# A Nanobody Against a PIN Domain-Containing Protein from Nocardia

Target, a PIN domain-containing protein from Nocardia (possibly one domain of it): MILYLDASAIVTETTGRPPARALSAYMKRNLSARLATSVIGFVESVRGCADYGDYPGLMRDLDNRYAKIPVTDRICDLATYLPRRMKSADAIHLASAMQLERELLALVTYDDQMADVAHQLGLPVAMPGKE

Parent sequence at the outset, a nanobody: QVQLQESGGGLVQPGGSLRLSCAASGSIVRFDDMGWYRQAPGKQRELVAAILRSGDAFYADSVKGRFTISRDNAKNTVYLQMNSLKPEDTAVYYCTAFRVFTGSEYWGQGTQVTVSS

This is the structural model for those sequences.
């Protein structure tokens, strides 16, 4: 089983900002799950975390913890078919997570628009700490 | 080592139908999605349809409601049912298969579809 985290989830866990406590508890309940994100999620997370502090070695730490899904022509093509209200980066995340299918335990995100589209597509979504 | 072989192309009148098939052989690789691209002379290739292992399918706007993609996972085969064909559907259709974690894309040699009076 795989947990796919987008940058909003990775930044939350890394920085410890709310709702990080609920997210950490959720991830501990699912320790057997493999973690994955898109290559773009690595870039977004490193850049996003820099707004909140100094995180030396973060790229290496993410590379050790997360399976990295490349952004290929196929992923980009599929992303263009997703609802146009989505930002391009969000569409790439969603197109990547969709490929995981039965292996996907949840798409973990705090972006309401991404979560809404994922629900419409029938993907399991987790937003730990959002009641 | 993976080979994709298309069949079912040909010449058809406007309004007609064709069914394309594509079988993967040498399959030591499981595919996350399979699909069809097309390319007309002088145009960029276009993803026409893709289908996940679950059967969830995606279509280009230009073919929605007219084309149906399906897949037989046991046979490692993908199909494209093309109805209400138009001259603008004339192209070489390529079967493709994809693996998400490696980013690997596999391509057939293509089959010609010609829609003409």
């Amino acid at each position: 089983m795989i947990l796919y985290l987008d940058a909003s989830a990775i930044v939350t866990e890394t920085t410890g900002r709310p709702p990080a406590r609920a997210l950490s508890a959720y991830m501990k309940r699912n320790l057997s799950a493999r973690l994955a994100t898109s290559v773009i999620g690595f870039v977004e997370s490193v850049r996003g975390c820099a707004d909140y502090g100094d995180y030396p070695g973060l790229m290496r730490d993410l590379d050790n913890r997360y399976a990295k899904i490349p952004v290929t022509d196929r992923i980009c093509d599929l992303a263009t078919y997703l609802p146009r209200r989505m930002k391009s980066a969000d569409a790439i995340h969603l197109a990547s997570a969709m490929q995981l299918e039965r292996e996907l335990l949840a798409l973990v995100t705090y972006d309401d628009q991404m979560a809404d589209v994922a629900h419409q597509l029938g993907l399991p979504v987790a937003m730990p700490g959002k009641e | 080592q993976v080979q994709l072989q298309e069949s079912g192309g040909g010449l058809v009148q406007p309004g007609g139908s064709l069914r394309l098939s594509c079988a993967a052989s040498g399959s030591i690789v499981r595919f996350d999605d399979m699909g069809w691209y097309r390319q007309a002379p002088g145009k960029q290739r276009e993803l026409v349809a893709a289908i996940l292992r679950s059967g969830d399918a995606f279509y280009a706007d230009s073919v929605k409601g007219r084309f149906t993609i399906s897949r037989d996972n046991a046979k490692n085969t993908v199909y494209l049912q093309m109805n209400s064909l138009k001259p603008e559907d004339t192209a070489v259709y390529y079967c493709t298969a994809f693996r998400v974690f490696t980013g690997s894309e596999y391509w057939g040699q293509g089959t010609q579809v010609t829609v003409s009076s």

Residues are numbered sequentially along each chain as shown, not by an antibody scheme. PIN domains are best known from enzymes that cut RNA.

The site on the target mixes greasy and charged surface. Its helices contribute Asp73, Arg74, Ile75, Asp77, Leu78, Tyr81, Ser96, Met98, Gln99, Leu100 and Leu121. Strands supply Ile2, Arg34, Ala36, Ala67, Lys68 and Ile69, and loops add Pro70, Thr72, Glu101 and Glu103.

At the outset, the binder's CDR3 covers much of the greasy part. Its Phe101 lies against the target's Ile2, Ala36, Ala67, Ile69 and Leu100, while its Phe98 and Val100 sit nearby. CDR2 faces the target's Glu101, Leu78 and Met98. CDR1 and the framework residues Tyr37 and Leu47 meet the helix that carries Arg74, Asp77 and Tyr81.

Everything here, structures and effects on binding alike, comes from computer models; no experiment has tested it.

Each variant below carries one mutation and is compared with the parent sequence, meaning the best design so far.

## 1. Arg53Tyr

Q: Should Arg53Tyr, a mutation in CDR2, be considered a gain-of-binding variant?

A: No, it is predicted to lose binding, so the parent sequence stays as it is. Arg53 hydrogen-bonds through its backbone to the target's Glu101. Tyr53 only grazes that residue, and the hydrogen bond is gone. Neighboring Leu52 gains contact with the target's Met98, but this does not make up the difference. A likely reason is that tyrosine gives up a positive charge beside an acidic residue.

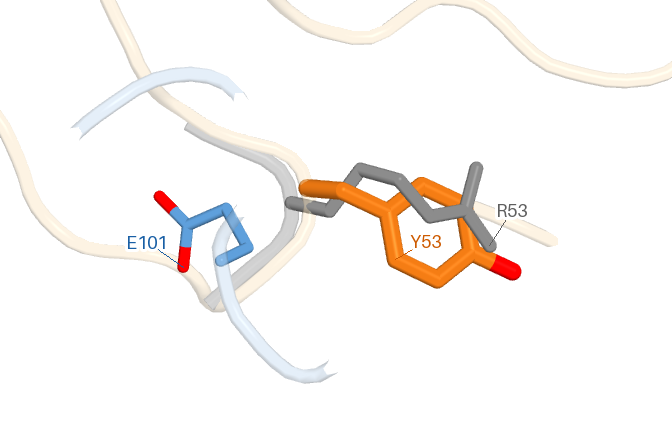
Arg53Tyr beside the target's Glu101, with the old side chain in gray, the new one in orange and the target residue in blue. These views use one predicted model apiece and draw its polar contacts as dashes; only those that persist from model to model count as bonds in the text.

## 2. Asp32Tyr

Q: Does the Asp32Tyr variant, changed in CDR1, bind the target more tightly than the parent sequence does?

A: No, far less tightly, according to the prediction, and the mutation is dropped. Asp32 has only a slight contact with the target's Gln99. With Tyr32 the model no longer settles on a dependable placement of the binder, so there are no new contacts to interpret. Perhaps the large aromatic ring is too bulky for this spot.

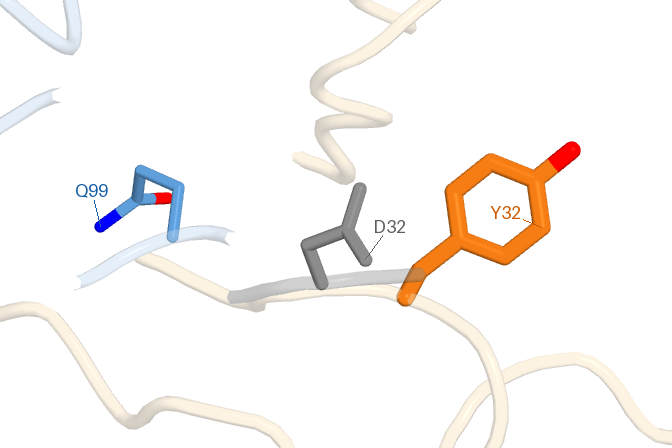
Asp32Tyr near the target's Gln99.

## 3. Leu52Asn

Q: Could you kindly advise me whether Leu52Asn, in CDR2, weakens or strengthens the grip of this binder on the target?

A: It is predicted to weaken it severely, and Leu52 is kept. In the parent sequence, Leu52 rests against the target's Glu101, with Met98 close by. The asparagine variant yields no trustworthy binding arrangement, so its contacts cannot be compared. The probable problem is polarity: asparagine is of similar size to leucine but lacks its greasy character.

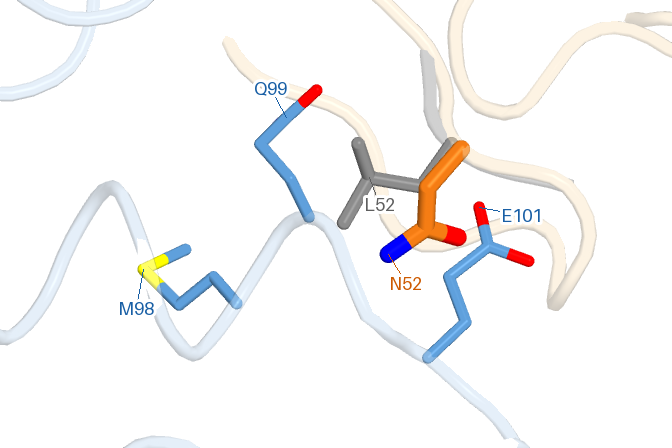
Leu52Asn near the target's Met98, Gln99 and Glu101.

## 4. Asp56Lys

Q: If we introduced Asp56Lys, also in CDR2, should we expect the binder to improve?

A: Yes, a large improvement is expected, and Lys56 becomes part of the parent sequence. Asp56 places a negative charge close to the target's Glu101, which is also negative. Lys56 instead lies along the target's Leu121. The gain plausibly comes from removing the repulsion between two acids, helped by the lysine's long chain, which offers Leu121 a greasy surface.

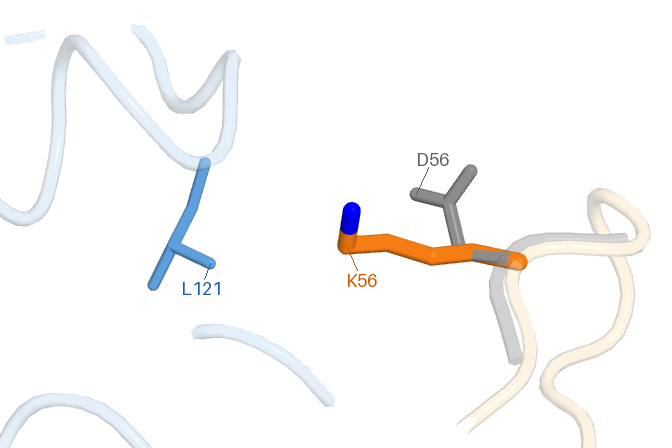
Asp56Lys near the target's Leu121.

## 5. Gly103Met

Q: Give a verdict on Gly103Met, a mutation in CDR3: tighter, looser, or same binding?

A: Much looser, by the model's prediction, so Gly103 stays. This glycine lightly touches the target's Pro70 and Thr72. Once methionine replaces it, the predicted complex loses its definition, and no new contacts can be read from it. Glycine has no side chain, so the likeliest explanation is that methionine needs room that this close approach does not provide.

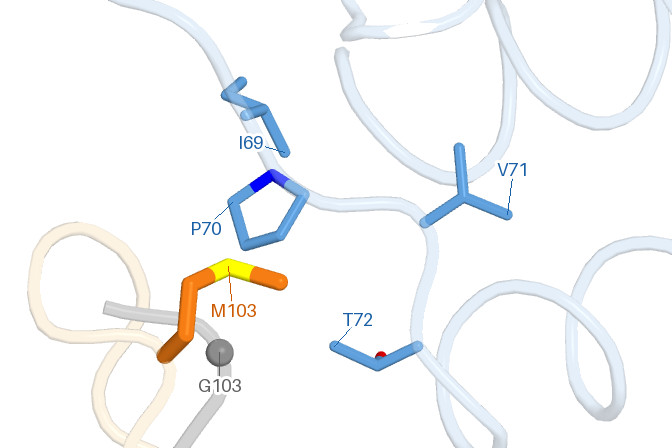
Gly103Met, laid onto the earlier design's pose, near the target's Ile69, Pro70, Val71 and Thr72.

## 6. Met34Gln

Q: Up, down, or flat: binding after Met34Gln, in CDR1?

A: Down, the prediction says, and Met34 is retained. The residue itself changes little at the interface, since both Met34 and Gln34 make only marginal contact with the target's Arg74. The visible loss is elsewhere: Arg53 no longer makes its backbone hydrogen bond to the target's Glu101. How position 34 would cause that is not evident from the contacts, though swapping a greasy side chain for a polar one may disturb the loops around it.

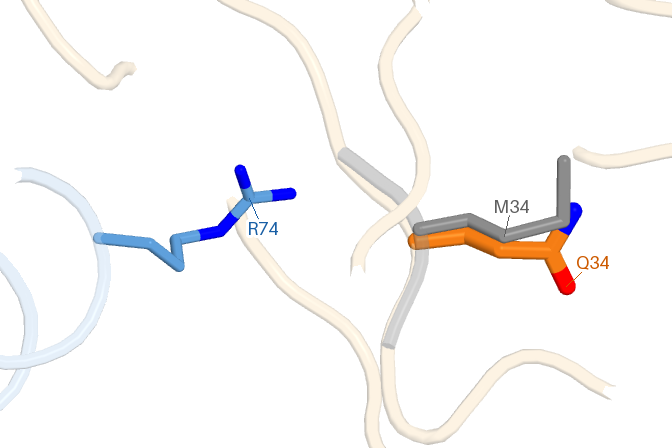
Met34Gln near the target's Arg74.

## 7. Leu52Ile

Q: Should Leu52Ile, a second mutation at this CDR2 position, be considered a gain-of-binding variant?

A: No, it is predicted to lose a great deal of binding, and leucine remains. In the current parent sequence, Leu52 lies against both Met98 and Glu101 of the target. Ile52 keeps the Glu101 contact but loses Met98. Phe58 picks up contact with the target's Leu121, without rescuing the variant. Isoleucine is as greasy as leucine, so the inference is that shape matters here as well as polarity.

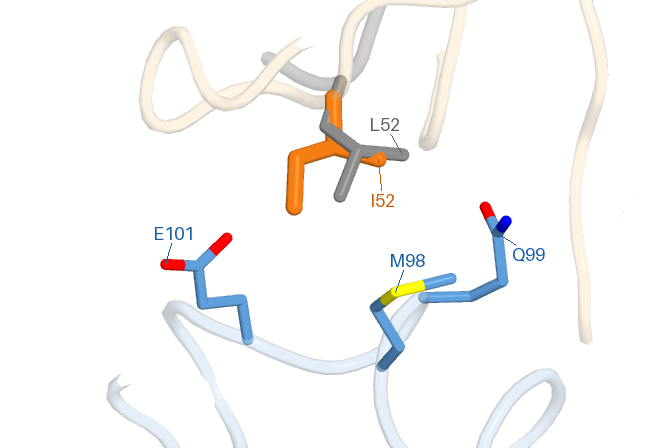
Leu52Ile near the target's Met98, Gln99 and Glu101.

## 8. Arg30Tyr

Q: Does the Arg30Tyr variant, changed in CDR1, bind the target more tightly than the parent sequence does?

A: No, just about as tightly, by prediction, so the mutation is not carried forward. Arg30 forms a salt bridge with the target's Glu103 but also sits close to the target's Arg102, a charge of the same sign. Tyr30 has no steady contact with the target. Meanwhile, Lys56 gains a hydrogen bond to the backbone of Leu121. Possibly the lost attraction and the relieved repulsion roughly cancel.

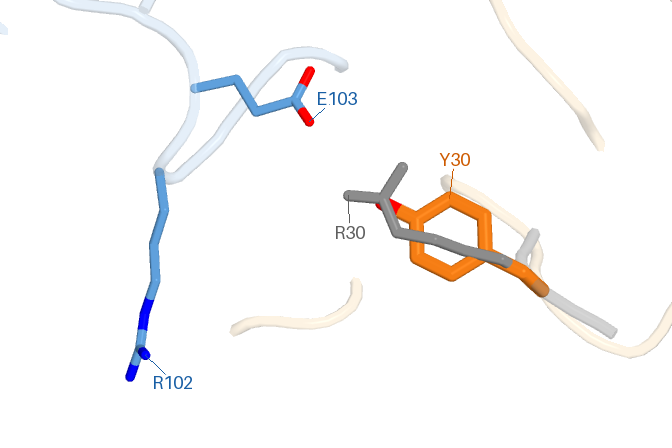
Arg30Tyr near the target's Arg102 and Glu103.

## 9. Val100Thr

Q: Could you kindly advise me whether Val100Thr, in CDR3, weakens or strengthens the grip of this binder on the target?

A: It is predicted to weaken it greatly, and Val100 stays. The contacts alone would not suggest this. Val100 lies against the target's Ile69 and Gln99; Thr100 keeps both contacts and adds a hydrogen bond to Gln99. The two side chains are similar in size, so the cost may lie in putting a polar hydroxyl into a largely greasy setting.

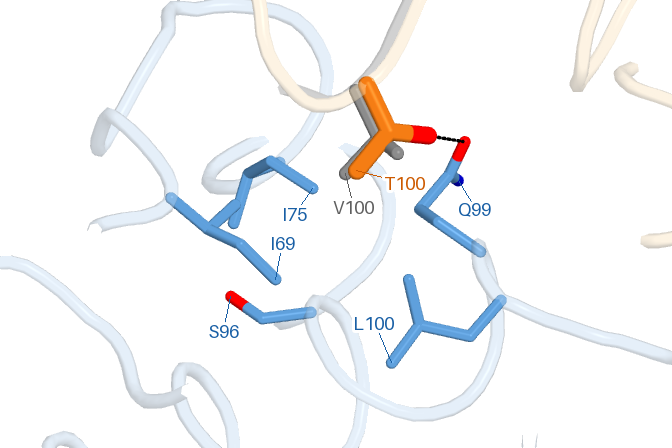
Val100Thr near the target's Ile69, Ile75, Ser96, Gln99 and Leu100.

## 10. Asp33Ser

Q: If we introduced Asp33Ser, in CDR1, should we expect the binder to improve?

A: Yes, improvement is expected, and Ser33 joins the parent sequence. Asp33 makes a salt bridge with the target's Arg74 and a hydrogen bond to Gln99, and it also rests against Gln99. Ser33 gives up the salt bridge but hydrogen-bonds to both residues. The contact list does not clearly explain the gain. One possibility is that burying aspartate's charge costs more than the salt bridge returns.

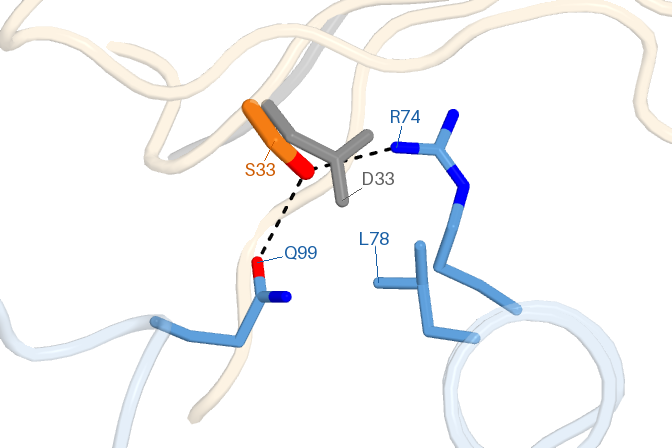
Asp33Ser near the target's Arg74, Leu78 and Gln99.

## 11. Asp32Asn

Q: Give a verdict on Asp32Asn, a second mutation at this CDR1 position: tighter, looser, or same binding?

A: Tighter, in the model's estimate, and Asn32 enters the parent sequence. Asp32 merely brushes the target's Gln99. Asn32 lies against that residue and hydrogen-bonds to its backbone. Elsewhere, Arg53 gains a salt bridge with the target's Glu103, and Ala60 gains contact with Tyr81. Asparagine is nearly the same size as aspartate but uncharged, which probably suits this spot better than either an acid or a bulky tyrosine.

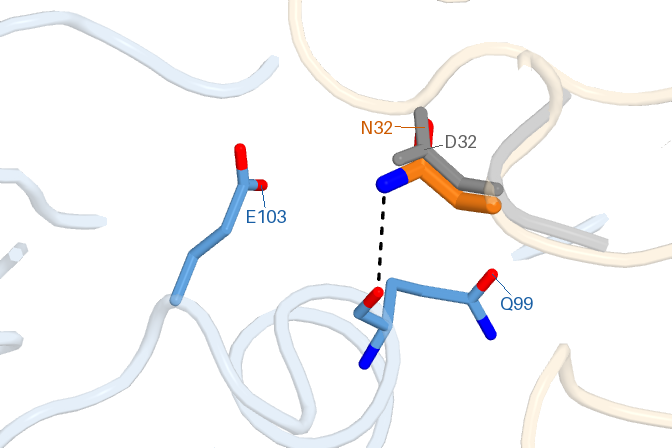
Asp32Asn near the target's Gln99 and Glu103.

## 12. Gly35Glu

Q: Up, down, or flat: binding after Gly35Glu, in CDR1?

A: Sharply down, the prediction says, and Gly35 is kept. On paper the mutation adds contacts. Gly35 scarcely meets the target's Arg74, whereas Glu35 lies against it and forms a salt bridge. Tyr37 also gains contact and a hydrogen bond with Arg74, while Ser33 loses its own hydrogen bond there. The gains evidently do not pay for themselves, perhaps because a large side chain crowds a place where glycine has none.

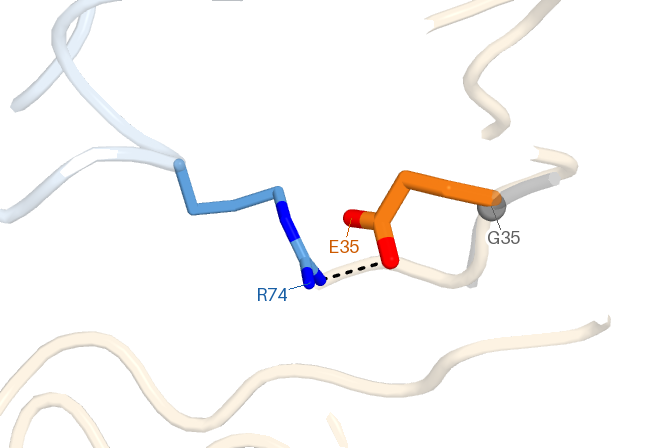
Gly35Glu near the target's Arg74.

## 13. Gly103Tyr

Q: Should Gly103Tyr, a second mutation at this CDR3 position, be considered a gain-of-binding variant?

A: No, it is predicted to lose binding heavily, so the glycine remains. Gly103 has slight contact with the target's Pro70 and Thr72. Tyr103 rests more fully against Pro70, yet Ala60 loses its contact with Tyr81 at another part of the interface. As with methionine at this position, size is the likely trouble: a bulky side chain probably cannot be fitted here without cost.

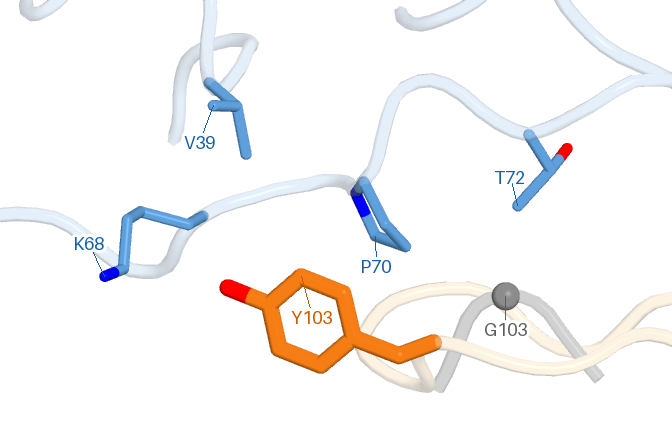
Gly103Tyr near the target's Val39, Lys68, Pro70 and Thr72.

## 14. Phe101Tyr

Q: Does the Phe101Tyr variant, changed in CDR3, bind the target more tightly than the parent sequence does?

A: No, less tightly, by prediction, and Phe101 stays in place. Phe101 lies against the target's Ile2, Ala36, Ala67, Ile69 and Leu100. Tyr101 keeps the last three but loses Ile2 and Ala36. Arg53 also loses its salt bridge with Glu103, although Leu52 gains contact with Met98. The added hydroxyl is probably a poor match for such greasy surroundings.

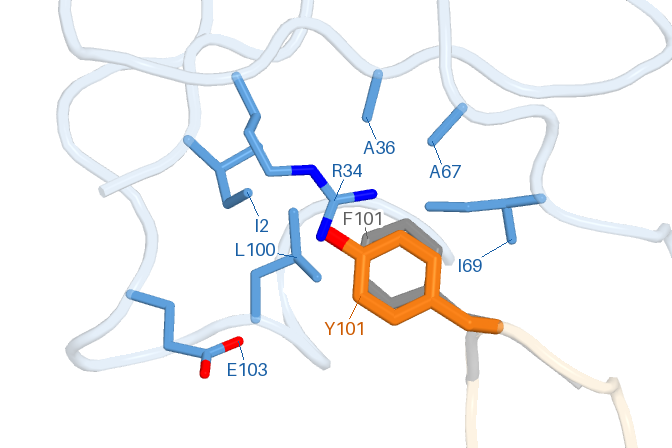
Phe101Tyr near the target's Ile2, Arg34, Ala36, Ala67, Ile69, Leu100 and Glu103.

## 15. Tyr59Arg

Q: Could you kindly advise me whether Tyr59Arg, in CDR2, weakens or strengthens the grip of this binder on the target?

A: Neither; the grip is predicted to be essentially unchanged, and Tyr59 is kept. Both the tyrosine and the arginine make only slight contact with the target's Tyr81. A residue with so little to do at the interface can plausibly change character without much effect.

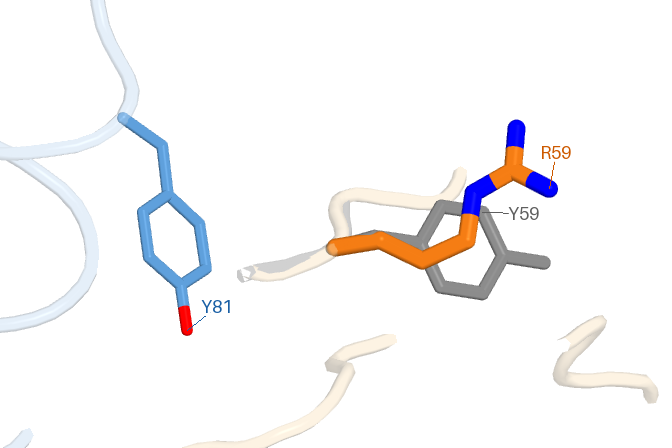
Tyr59Arg near the target's Tyr81.

## The best design

Q: Which sequence comes out best?

A: The one carrying Asp56Lys, Asp33Ser and Asp32Asn, which is predicted to bind far better than the starting nanobody: QVQLQESGGGLVQPGGSLRLSCAASGSIVRFNSMGWYRQAPGKQRELVAAILRSGKAFYADSVKGRFTISRDNAKNTVYLQMNSLKPEDTAVYYCTAFRVFTGSEYWGQGTQVTVSS

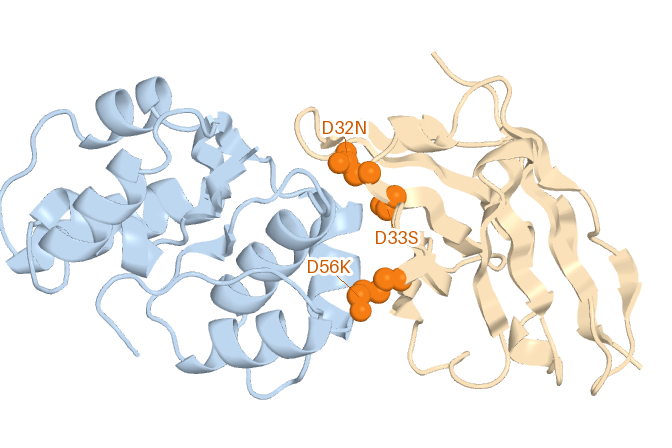
The whole final complex, with the target in pale blue, the binder in pale orange and the side chains that differ from the start shown as orange spheres.

## What this target wants from a binder

Q: Which positions carry the interface, and what does each need?

A: The predictions favor a greasy CDR3 core. Phe101 fills the area around Ile2, Ala36, Ala67, Ile69 and Leu100, and Val100 sits beside Ile69 and Gln99. Adding a hydroxyl at either position is predicted to hurt. In CDR2, leucine is favored at position 52 over both a polar and a differently shaped greasy side chain. Arginine is preferred to tyrosine at 53, near the acidic Glu101 and Glu103. At 56, lysine is strongly favored over aspartate.

In CDR1, small uncharged polar side chains do best facing Gln99 and Arg74: asparagine at 32 and serine at 33. Met34 is better left greasy than made polar.

Q: What should be avoided?

A: The models disfavor large side chains at Gly35 and Gly103, even where they add contacts, and an acid at position 56, near Glu101. A new hydrogen bond or salt bridge is no guarantee of a gain, as Val100Thr and Gly35Glu show. Positions 30 and 59 look tolerant of the one change tried at each. Phe58, Phe98, Leu47 and Tyr37 also contact the target in the final model, but no mutation tests them, so their importance is only suggested by those contacts.